# Engineering a nanobody against the toxin CcdB

Target, toxin CcdB: MKHGVYRLPSGVLVVDVQSDLLNPTSTRVVVPLIAAPDLPGSQPGRLTPVFEVEGQRVMLLPLQMAAIPLRELGHQPLRMLTEDEAYAVSGALGVLFEGV

Starting nanobody, numbered sequentially along the chain: QVQLQESGGGLVQPGSSLRLSCAASGFIFQFFNMHWVRQAPGKGPEWVSIITVINDSTNYATSVKGRFSISRDNPSKTLYLQMNSLRPEDSAVYYCARSVSYSVDPGEDLDRLDYRGQGTQVTVSS

Here is the predicted structure of the unmutated complex.
Amino acid sequence: MKHGVYRLPSGVLVVDVQSDLLNPTSTRVVVPLIAAPDLPGSQPGRLTPVFEVEGQRVMLLPLQMAAIPLRELGHQPLRMLTEDEAYAVSGALGVLFEGV
Amino acid sequence: QVQLQESGGGLVQPGSSLRLSCAASGFIFQFFNMHWVRQAPGKGPEWVSIITVINDSTNYATSVKGRFSISRDNPSKTLYLQMNSLRPEDSAVYYCARSVSYSVDPGEDLDRLDYRGQGTQVTVSS
Repeated sequence: MKHGVYRLPSGVLVVDVQSDLLNPTSTRVVVPLIAAPDLPGSQPGRLTPVFEVEGQRVMLLPLQMAAIPLRELGHQPLRMLTEDEAYAVSGALGVLFEGV
Repeated sequence: QVQLQESGGGLVQPGSSLRLSCAASGFIFQFFNMHWVRQAPGKGPEWVSIITVINDSTNYATSVKGRFSISRDNPSKTLYLQMNSLRPEDSAVYYCARSVSYSVDPGEDLDRLDYRGQGTQVTVSS
């Protein structure tokens, strides 16, 4: 489901970024989330927004976008993105495809 | 099923170069930080290098910095270690390893590694 946050069987967190208006496919396009760097004075760029998932700061990595088998997402996301988070993700994909 | 298979080891003279490879399967390779670890006979494991998922940034143990170079090729699911200016003290079994979870920590924490291959022997002697 688009904007669903999923934990893969490997333990990796991902955001589903594929439209649900497409015909059903055997894969979903996802972007991984990793533990965000805790560097003083560092800020996430527009390409790499930071969220909180289950009490952990995580950073979106659009450059690591991948199509993965639908089966790996399971049935239920951990949660959906908020409107502000979804806006940030859309902006990051804009940077990815259009540049800065 | 996670699998890691190292290759490229051998017997070489001091000052030589060698390139190790690690073929990965059973997981989405590009989503994981990857490491090289080595173990000499009778010694505990020693962390060697990391390559992270953030812009392929790298870090090295001080004993190999400037001589070794880690790299990855995500389409082929392959990790590499280029070893230059080899010394007898570099002789060890070299393992590629995967992180337990996401981490941006470039640290030397072996407890964060969940899988290793069977290793490839590197022997540096005259």

All structures and shifts in binding described here are computed, and none has been confirmed by measurement.

## CDR1 and its neighboring loops

Step 1 makes Ile28→Glu/Phe32→Arg/Ile54→Lys, exchanging three hydrophobic binder residues for charged ones. The starting design has no dependable placement on the target, so its residues have no assignable contacts. Predicted affinity turns out lower. The variant cannot be placed either, and the starting design remains the current lead.

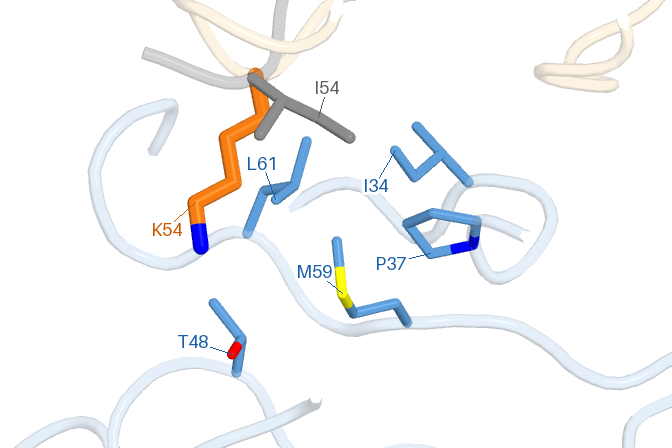
Ile54→Lys near target Ile34, Pro37 and Leu61, with the old side chain gray, the new one orange and target residues blue. Throughout, dashed lines are the polar contacts of just the one model drawn; the text follows the consensus of the predictions, so the two can differ.

Step 2, Phe31→Met/Tyr102→Trp, puts a flexible side chain in CDR1 and a larger ring in CDR3. The variant is expected to be less able to bind, and no reliable structure shows why.

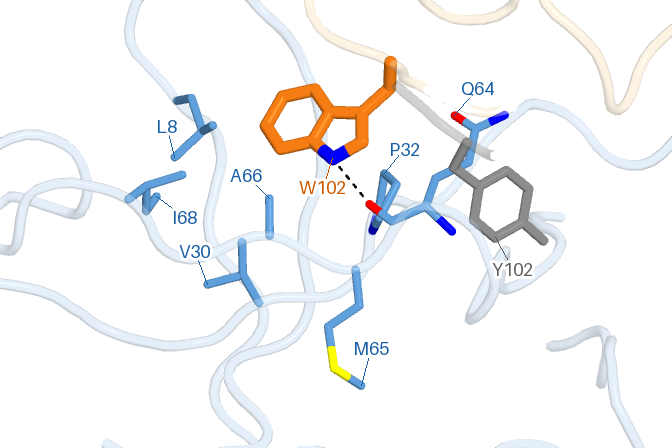
Tyr102→Trp near target Val30, Pro32 and Ala66, with the old binder laid onto the new pose.

Step 3, Gln30→Gly/Phe31→Tyr/Tyr102→Val, removes one CDR1 side chain, adds a hydroxyl to the next and shrinks the CDR3 residue. Modelled against the target, it shows a loss in affinity, again with no settled binding mode.

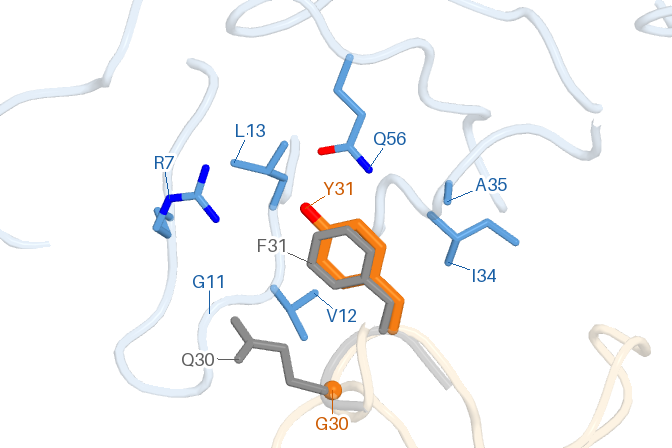
Gln30→Gly/Phe31→Tyr near target Val12, Leu13 and Ile34, with the old binder superposed on the new pose.

Step 4, Phe31→Gly, strips away one CDR1 ring. In the prediction, this seems to hurt binding. As the only change, it suggests that the ring is useful or that glycine loosens the loop too much.

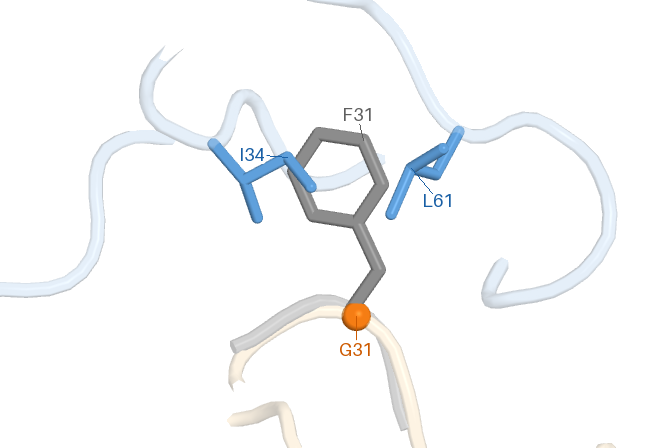
Phe31→Gly near target Ile34 and Leu61, with the old binder laid onto the new pose.

Step 5, Ile28→Asp/Tyr102→Leu, adds a charge to CDR1 and trades the CDR3 ring for an aliphatic chain. Introduced into this binder, the pair is a predicted setback, with contacts too uncertain to interpret.

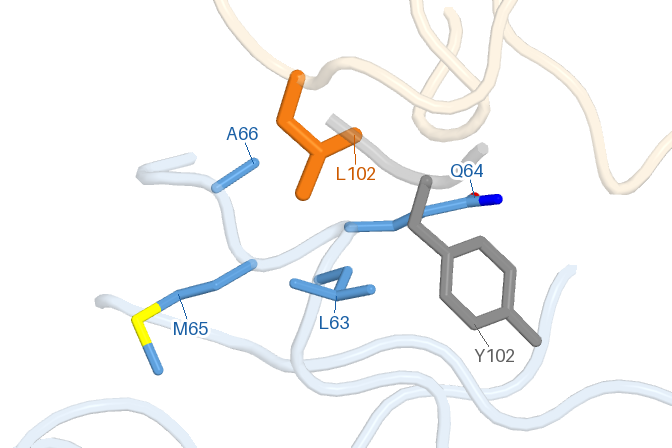
Tyr102→Leu near target Gln64, Met65 and Ala66, with the old binder superposed on the new pose.

Step 6, Phe32→Thr/Tyr102→Trp/Val104→Phe, moves aromatic bulk from CDR1 to CDR3. Once these changes are made, the binder is expected to grip more loosely than the current lead. Its placement remains unresolved.

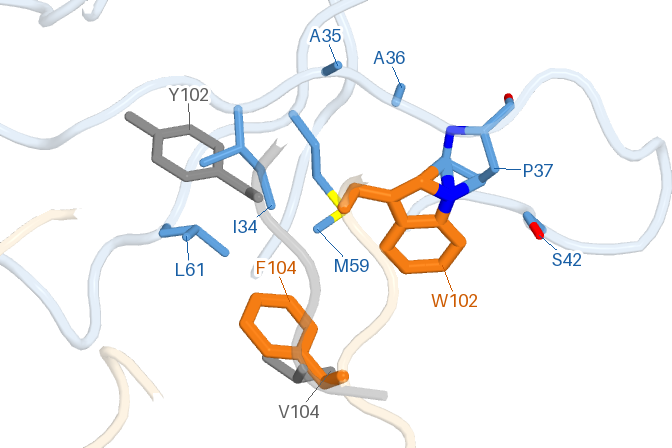
Tyr102→Trp/Val104→Phe near target Ile34, Pro37 and Leu61, with the old binder laid onto the new pose.

## CDR2 and the adjoining loops

Step 7, Phe31→Met/Val53→Ala/Val104→Tyr, alters all three loops, shortening a side chain in CDR2. Computed affinity comes out lower, without a trustworthy complex to explain it. None of the changes so far is kept.

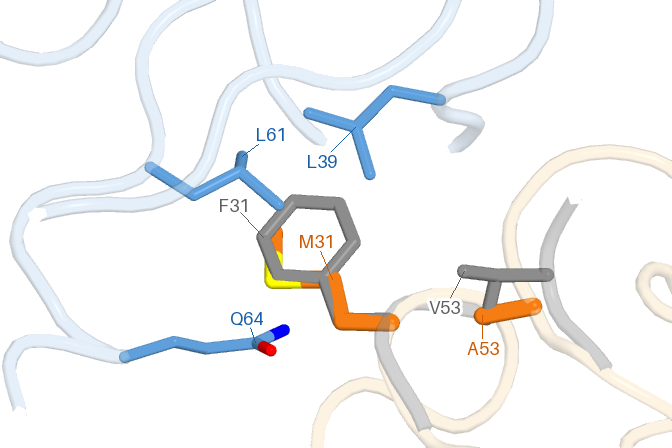
Phe31→Met/Val53→Ala near target Leu39, Leu61 and Gln64, with the old binder superposed on the new pose.

Step 8, Thr52→Phe/Val53→Ile/Ser101→Pro, enlarges two CDR2 residues and restricts the CDR3 backbone. The variant is predicted to be far better able to bind and becomes the current lead.

A well-defined complex now emerges. Binder Phe52 rests on target Leu39. Binder Ile53 lies against target Ile34 and Leu61, while its backbone hydrogen-bonds to target Gln64, and binder Pro101 covers target Gly11 and Val12. The larger side chains plausibly bury a hydrophobic patch while proline steadies CDR3, but no single change can be credited.

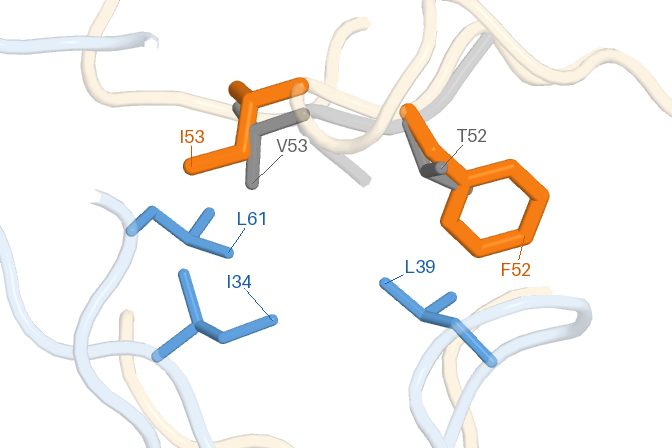
Thr52→Phe/Val53→Ile beside target Ile34, Leu39 and Leu61.

## Around target Gln64, Ser10 and Val12

Step 9, Gln30→Tyr, replaces a CDR1 residue that hydrogen-bonds to the backbone of target Gln64. Assessed against the target, the variant shows a predicted loss in affinity and is dropped. The tyrosine leans on target Gln64 and bonds instead to the backbone of target Met65. The slimmer, more flexible glutamine probably suits this stretch of backbone better.

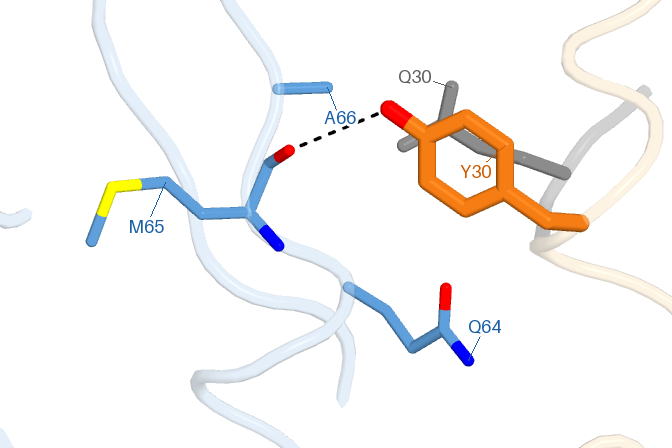
Gln30→Tyr beside target Gln64, Met65 and Ala66.

Step 10 makes Phe32→Asn/Ile53→Trp/Tyr102→Met. Binder Phe32 touches target Ser10 and Val12, and binder Ile53 meets target Ile34, Leu61 and Gln64. Binder Tyr102 nestles among target Val12, Leu13, Leu33, Ile34, Ala35, Gln56 and Val58, hydrogen-bonding to the backbones of both leucines.

The combination appears to hurt modelled binding and is discarded. The binder docks differently: its Trp53 moves to target Leu8, Val12 and Ile68, while its Asn32 and Met102 find no lasting partners. Methionine cannot reproduce the tyrosine's hydrogen bonds, and tryptophan may be too large for the isoleucine's site; either could contribute.

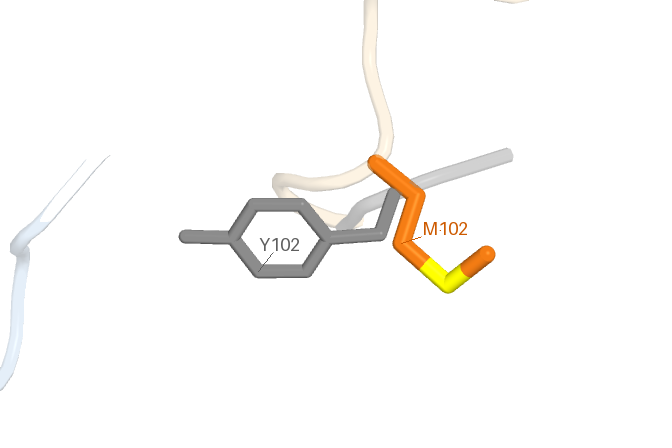
Tyr102→Met, with the old binder laid onto the new pose and no target residue close enough to draw.

Step 11, Phe32→His, puts a smaller, polar ring where phenylalanine touches target Ser10 and Val12. In this binder, the change is a predicted improvement and is carried forward. The histidine stays against target Val12, and binder Gln30 gains a hydrogen bond to target Gln64. The smaller ring may let CDR1 settle more comfortably beside the polar serine.

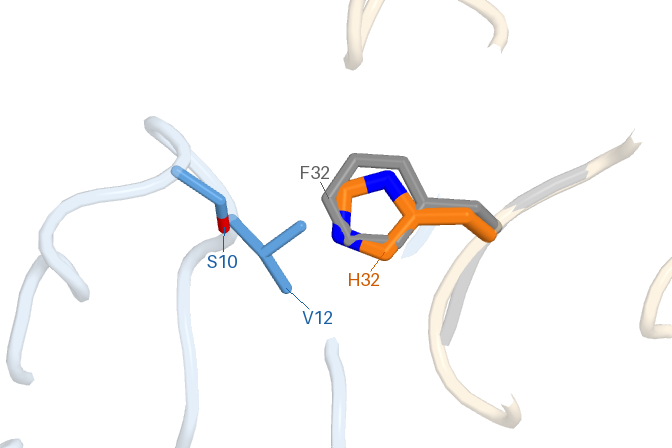
Phe32→His beside target Ser10 and Val12.

## The flanks at target Leu39 and Ile68

Step 12 makes Ile54→Asp/Val104→Ser/Glu108→Arg. Binder Ile54 contacts target Leu39 and Leu61, whereas the two CDR3 residues have no consistent partners. With these changes made, the binder is expected to grip more tightly than the current lead, and all three are kept.

Binder Asp54 retains only target Leu39, and Ser104 and Arg108 stay unengaged. The new contacts arise in CDR1: Ile28 reaches target Glu72, His32 hydrogen-bonds to target Ser10, and Asn33 bonds to the backbone of target Asp38, although Gln30 loses its recently gained bond. This suggests a small resettling of the interface, which cannot be traced to one change.

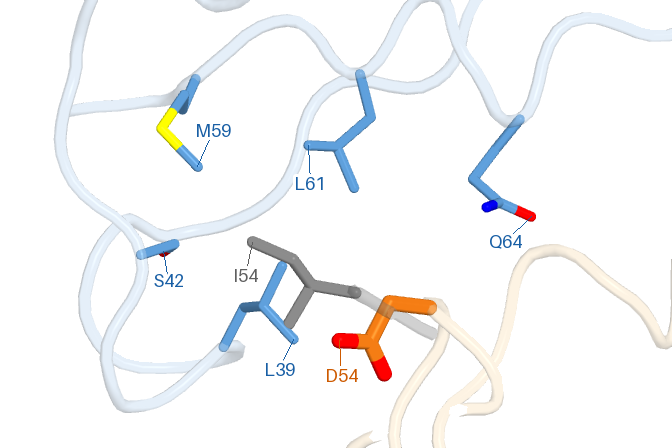
Ile54→Asp near target Leu39, Met59 and Leu61.

Step 13 makes Ile28→Thr/Asp56→Asn/Gly107→Glu. Of the old residues, only Ile28 regularly engages the target, at Ile68 and Glu72. Predicted affinity turns out far lower, so the current lead stands. The variant has no reliable placement. Threonine may provide too little nonpolar surface for target Ile68, although losing a glycine could also distort CDR3.

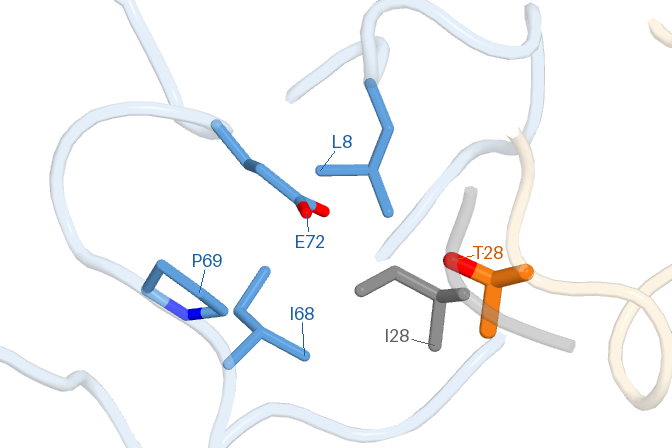
Ile28→Thr near target Leu8, Ile68 and Glu72.

## The target's strands and its Pro37–Pro40 segment

Step 14 makes Asn33→His/Pro101→Ser/Pro106→Lys. Binder Asn33 bonds to the backbone of target Asp38, Pro101 covers target Gly11 and Val12, and Pro106 grazes target Pro37. The variant is predicted to be far less able to bind and is set aside.

The new His33 and Ser101 only skim the target, and Lys106 holds no contact. The unchanged binder Tyr102 also loses its backbone partners, target Leu13 and Leu33, and its contact with target Val12. One reading is that Pro101 positions its neighbor, though the accompanying changes leave this uncertain.

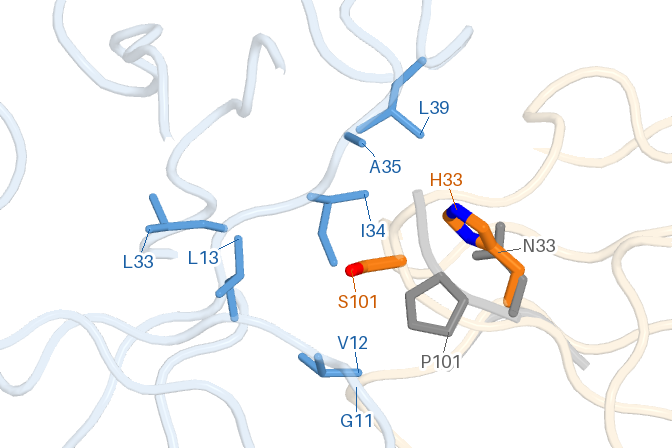
Asn33→His/Pro101→Ser near target Gly11, Val12, Ile34 and Leu39.

Step 15 makes Phe52→Pro/Arg98→Lys. Binder Phe52 now spans target Asp38, Leu39 and Pro40, while Arg98 just brushes target Ser10. Modelled against the target, the variant shows a large loss in affinity and is rejected. No dependable complex remains. Proline is the likelier cause, since it removes a broad ring and constrains the CDR2 backbone, but the lysine is not tested separately.

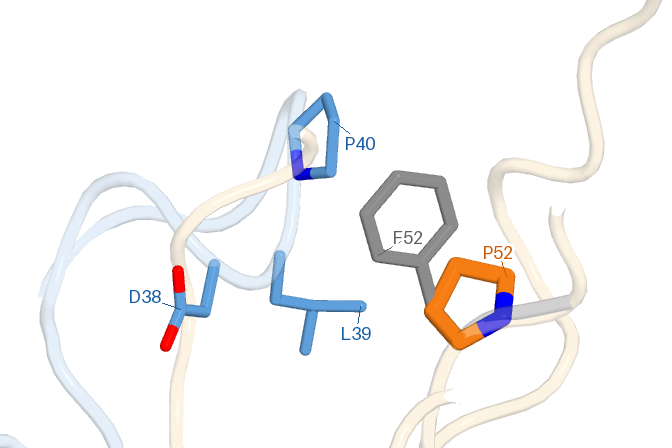
Phe52→Pro beside target Asp38, Leu39 and Pro40, with the variant laid onto the earlier design's pose.

Step 16 makes Phe31→Trp/His32→Phe/Phe52→Arg. Binder Phe31 occupies a hydrophobic site formed by target Leu8, Val12, Val14, Val30, Pro32, Ala66 and Ile68. Binder His32 engages target Ser10 and Val12, and Phe52 covers target Asp38 through Pro40. The combination seems to hurt predicted binding badly and is not kept.

The binder shifts. Its Trp31 holds part of the site and bonds to the backbone of target Gln64, but leaves target Leu8 and Val12. Binder Phe32 cannot make the histidine's hydrogen bond, Arg52 finds no stable partner, and Ile28 and Gln30 lose their earlier contacts. Added packing by binder Val100 and Pro101 evidently does not compensate. Tryptophan may displace CDR1 while arginine releases CDR2.

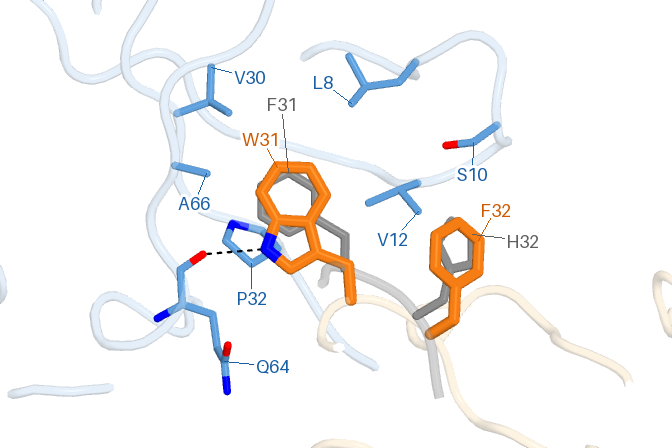
Phe31→Trp/His32→Phe near target Leu8, Ser10, Val12 and Pro32.

Step 17 makes Arg98→Phe/Ser103→Ile/Pro106→Glu. These CDR3 residues lightly touch target Ser10, Asp38 and Pro37, respectively. Introduced together, the changes are a large predicted setback and are discarded. The binder can no longer be placed reliably, which such faint contacts do not explain. The loop may change shape, or the glutamate may repel target Asp38.

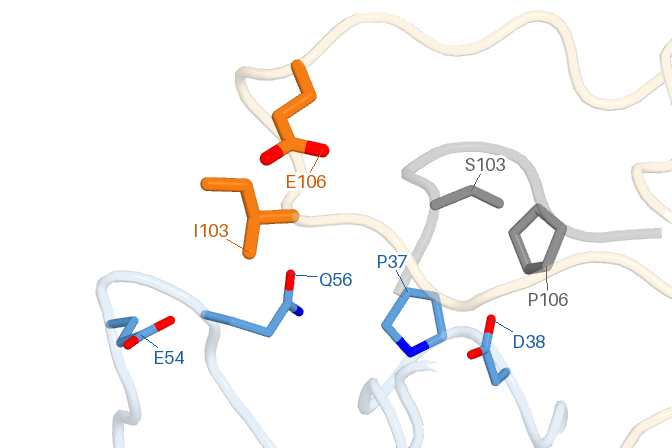
Ser103→Ile/Pro106→Glu near target Pro37, Asp38 and Glu54, with the variant laid onto the earlier design's pose.

Step 18 makes Asn55→Gly/Pro106→Gly. Binder Asn55, in CDR2, has no persistent contact, and Pro106 grazes target Pro37. Once both are replaced, the binder is expected to grip more tightly than the current lead, and the pair is kept. Binder Gly55 stays unengaged, Gly106 still brushes target Pro37, and Ile53 stops resting on target Gln64. The contacts do not account for the gain; glycine may relieve strain in the loops.

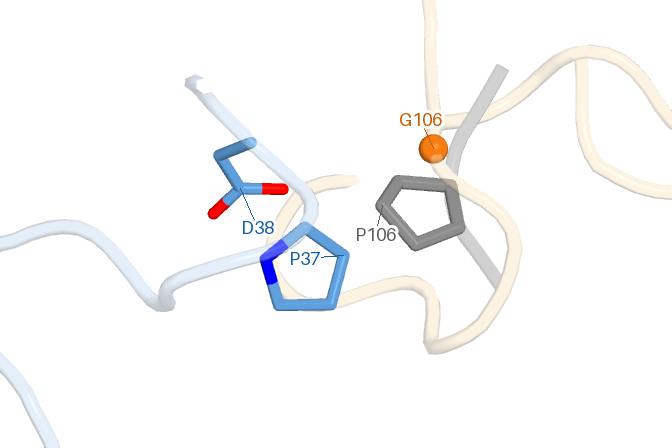
Pro106→Gly beside target Pro37 and Asp38.

## The whole interface

The best design comes from step 18 and is predicted to bind far better than the start. It carries Phe32→His/Thr52→Phe/Val53→Ile/Ile54→Asp/Asn55→Gly/Ser101→Pro/Val104→Ser/Pro106→Gly/Glu108→Arg.

Final sequence: QVQLQESGGGLVQPGSSLRLSCAASGFIFQFHNMHWVRQAPGKGPEWVSIIFIDGDSTNYATSVKGRFSISRDNPSKTLYLQMNSLRPEDSAVYYCARSVPYSSDGGRDLDRLDYRGQGTQVTVSS

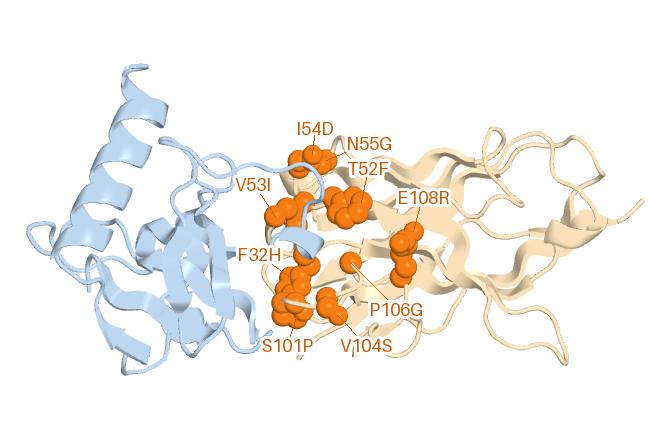
The final complex, with the target pale blue, the binder pale orange and side chains that differ from the start as orange spheres.

The predictions favor an aromatic anchor in each binder loop: Phe31 among the target's nonpolar strand residues, Phe52 across target Asp38 through Pro40, and Tyr102 hydrogen-bonded to the backbone of target Leu13 and Leu33. Binder Ile28, Ile53 and Pro101 add nonpolar packing around them. Moderately sized polar residues, binder Gln30, His32 and Asn33, supply hydrogen bonds. At the binder's margins, Asp54, Ser104, Arg108 and glycines at 55 and 106 are accommodated, though none is tested alone.

Single changes argue against glycine at binder position 31 and against tyrosine at 30, and favor histidine over phenylalanine at 32. With less certainty, because the changes come in groups, the predictions also discourage replacing Phe52, Pro101 or Tyr102, putting tryptophan at 31 or 53, making 28 polar, or adding acidic residues at 106 or 107.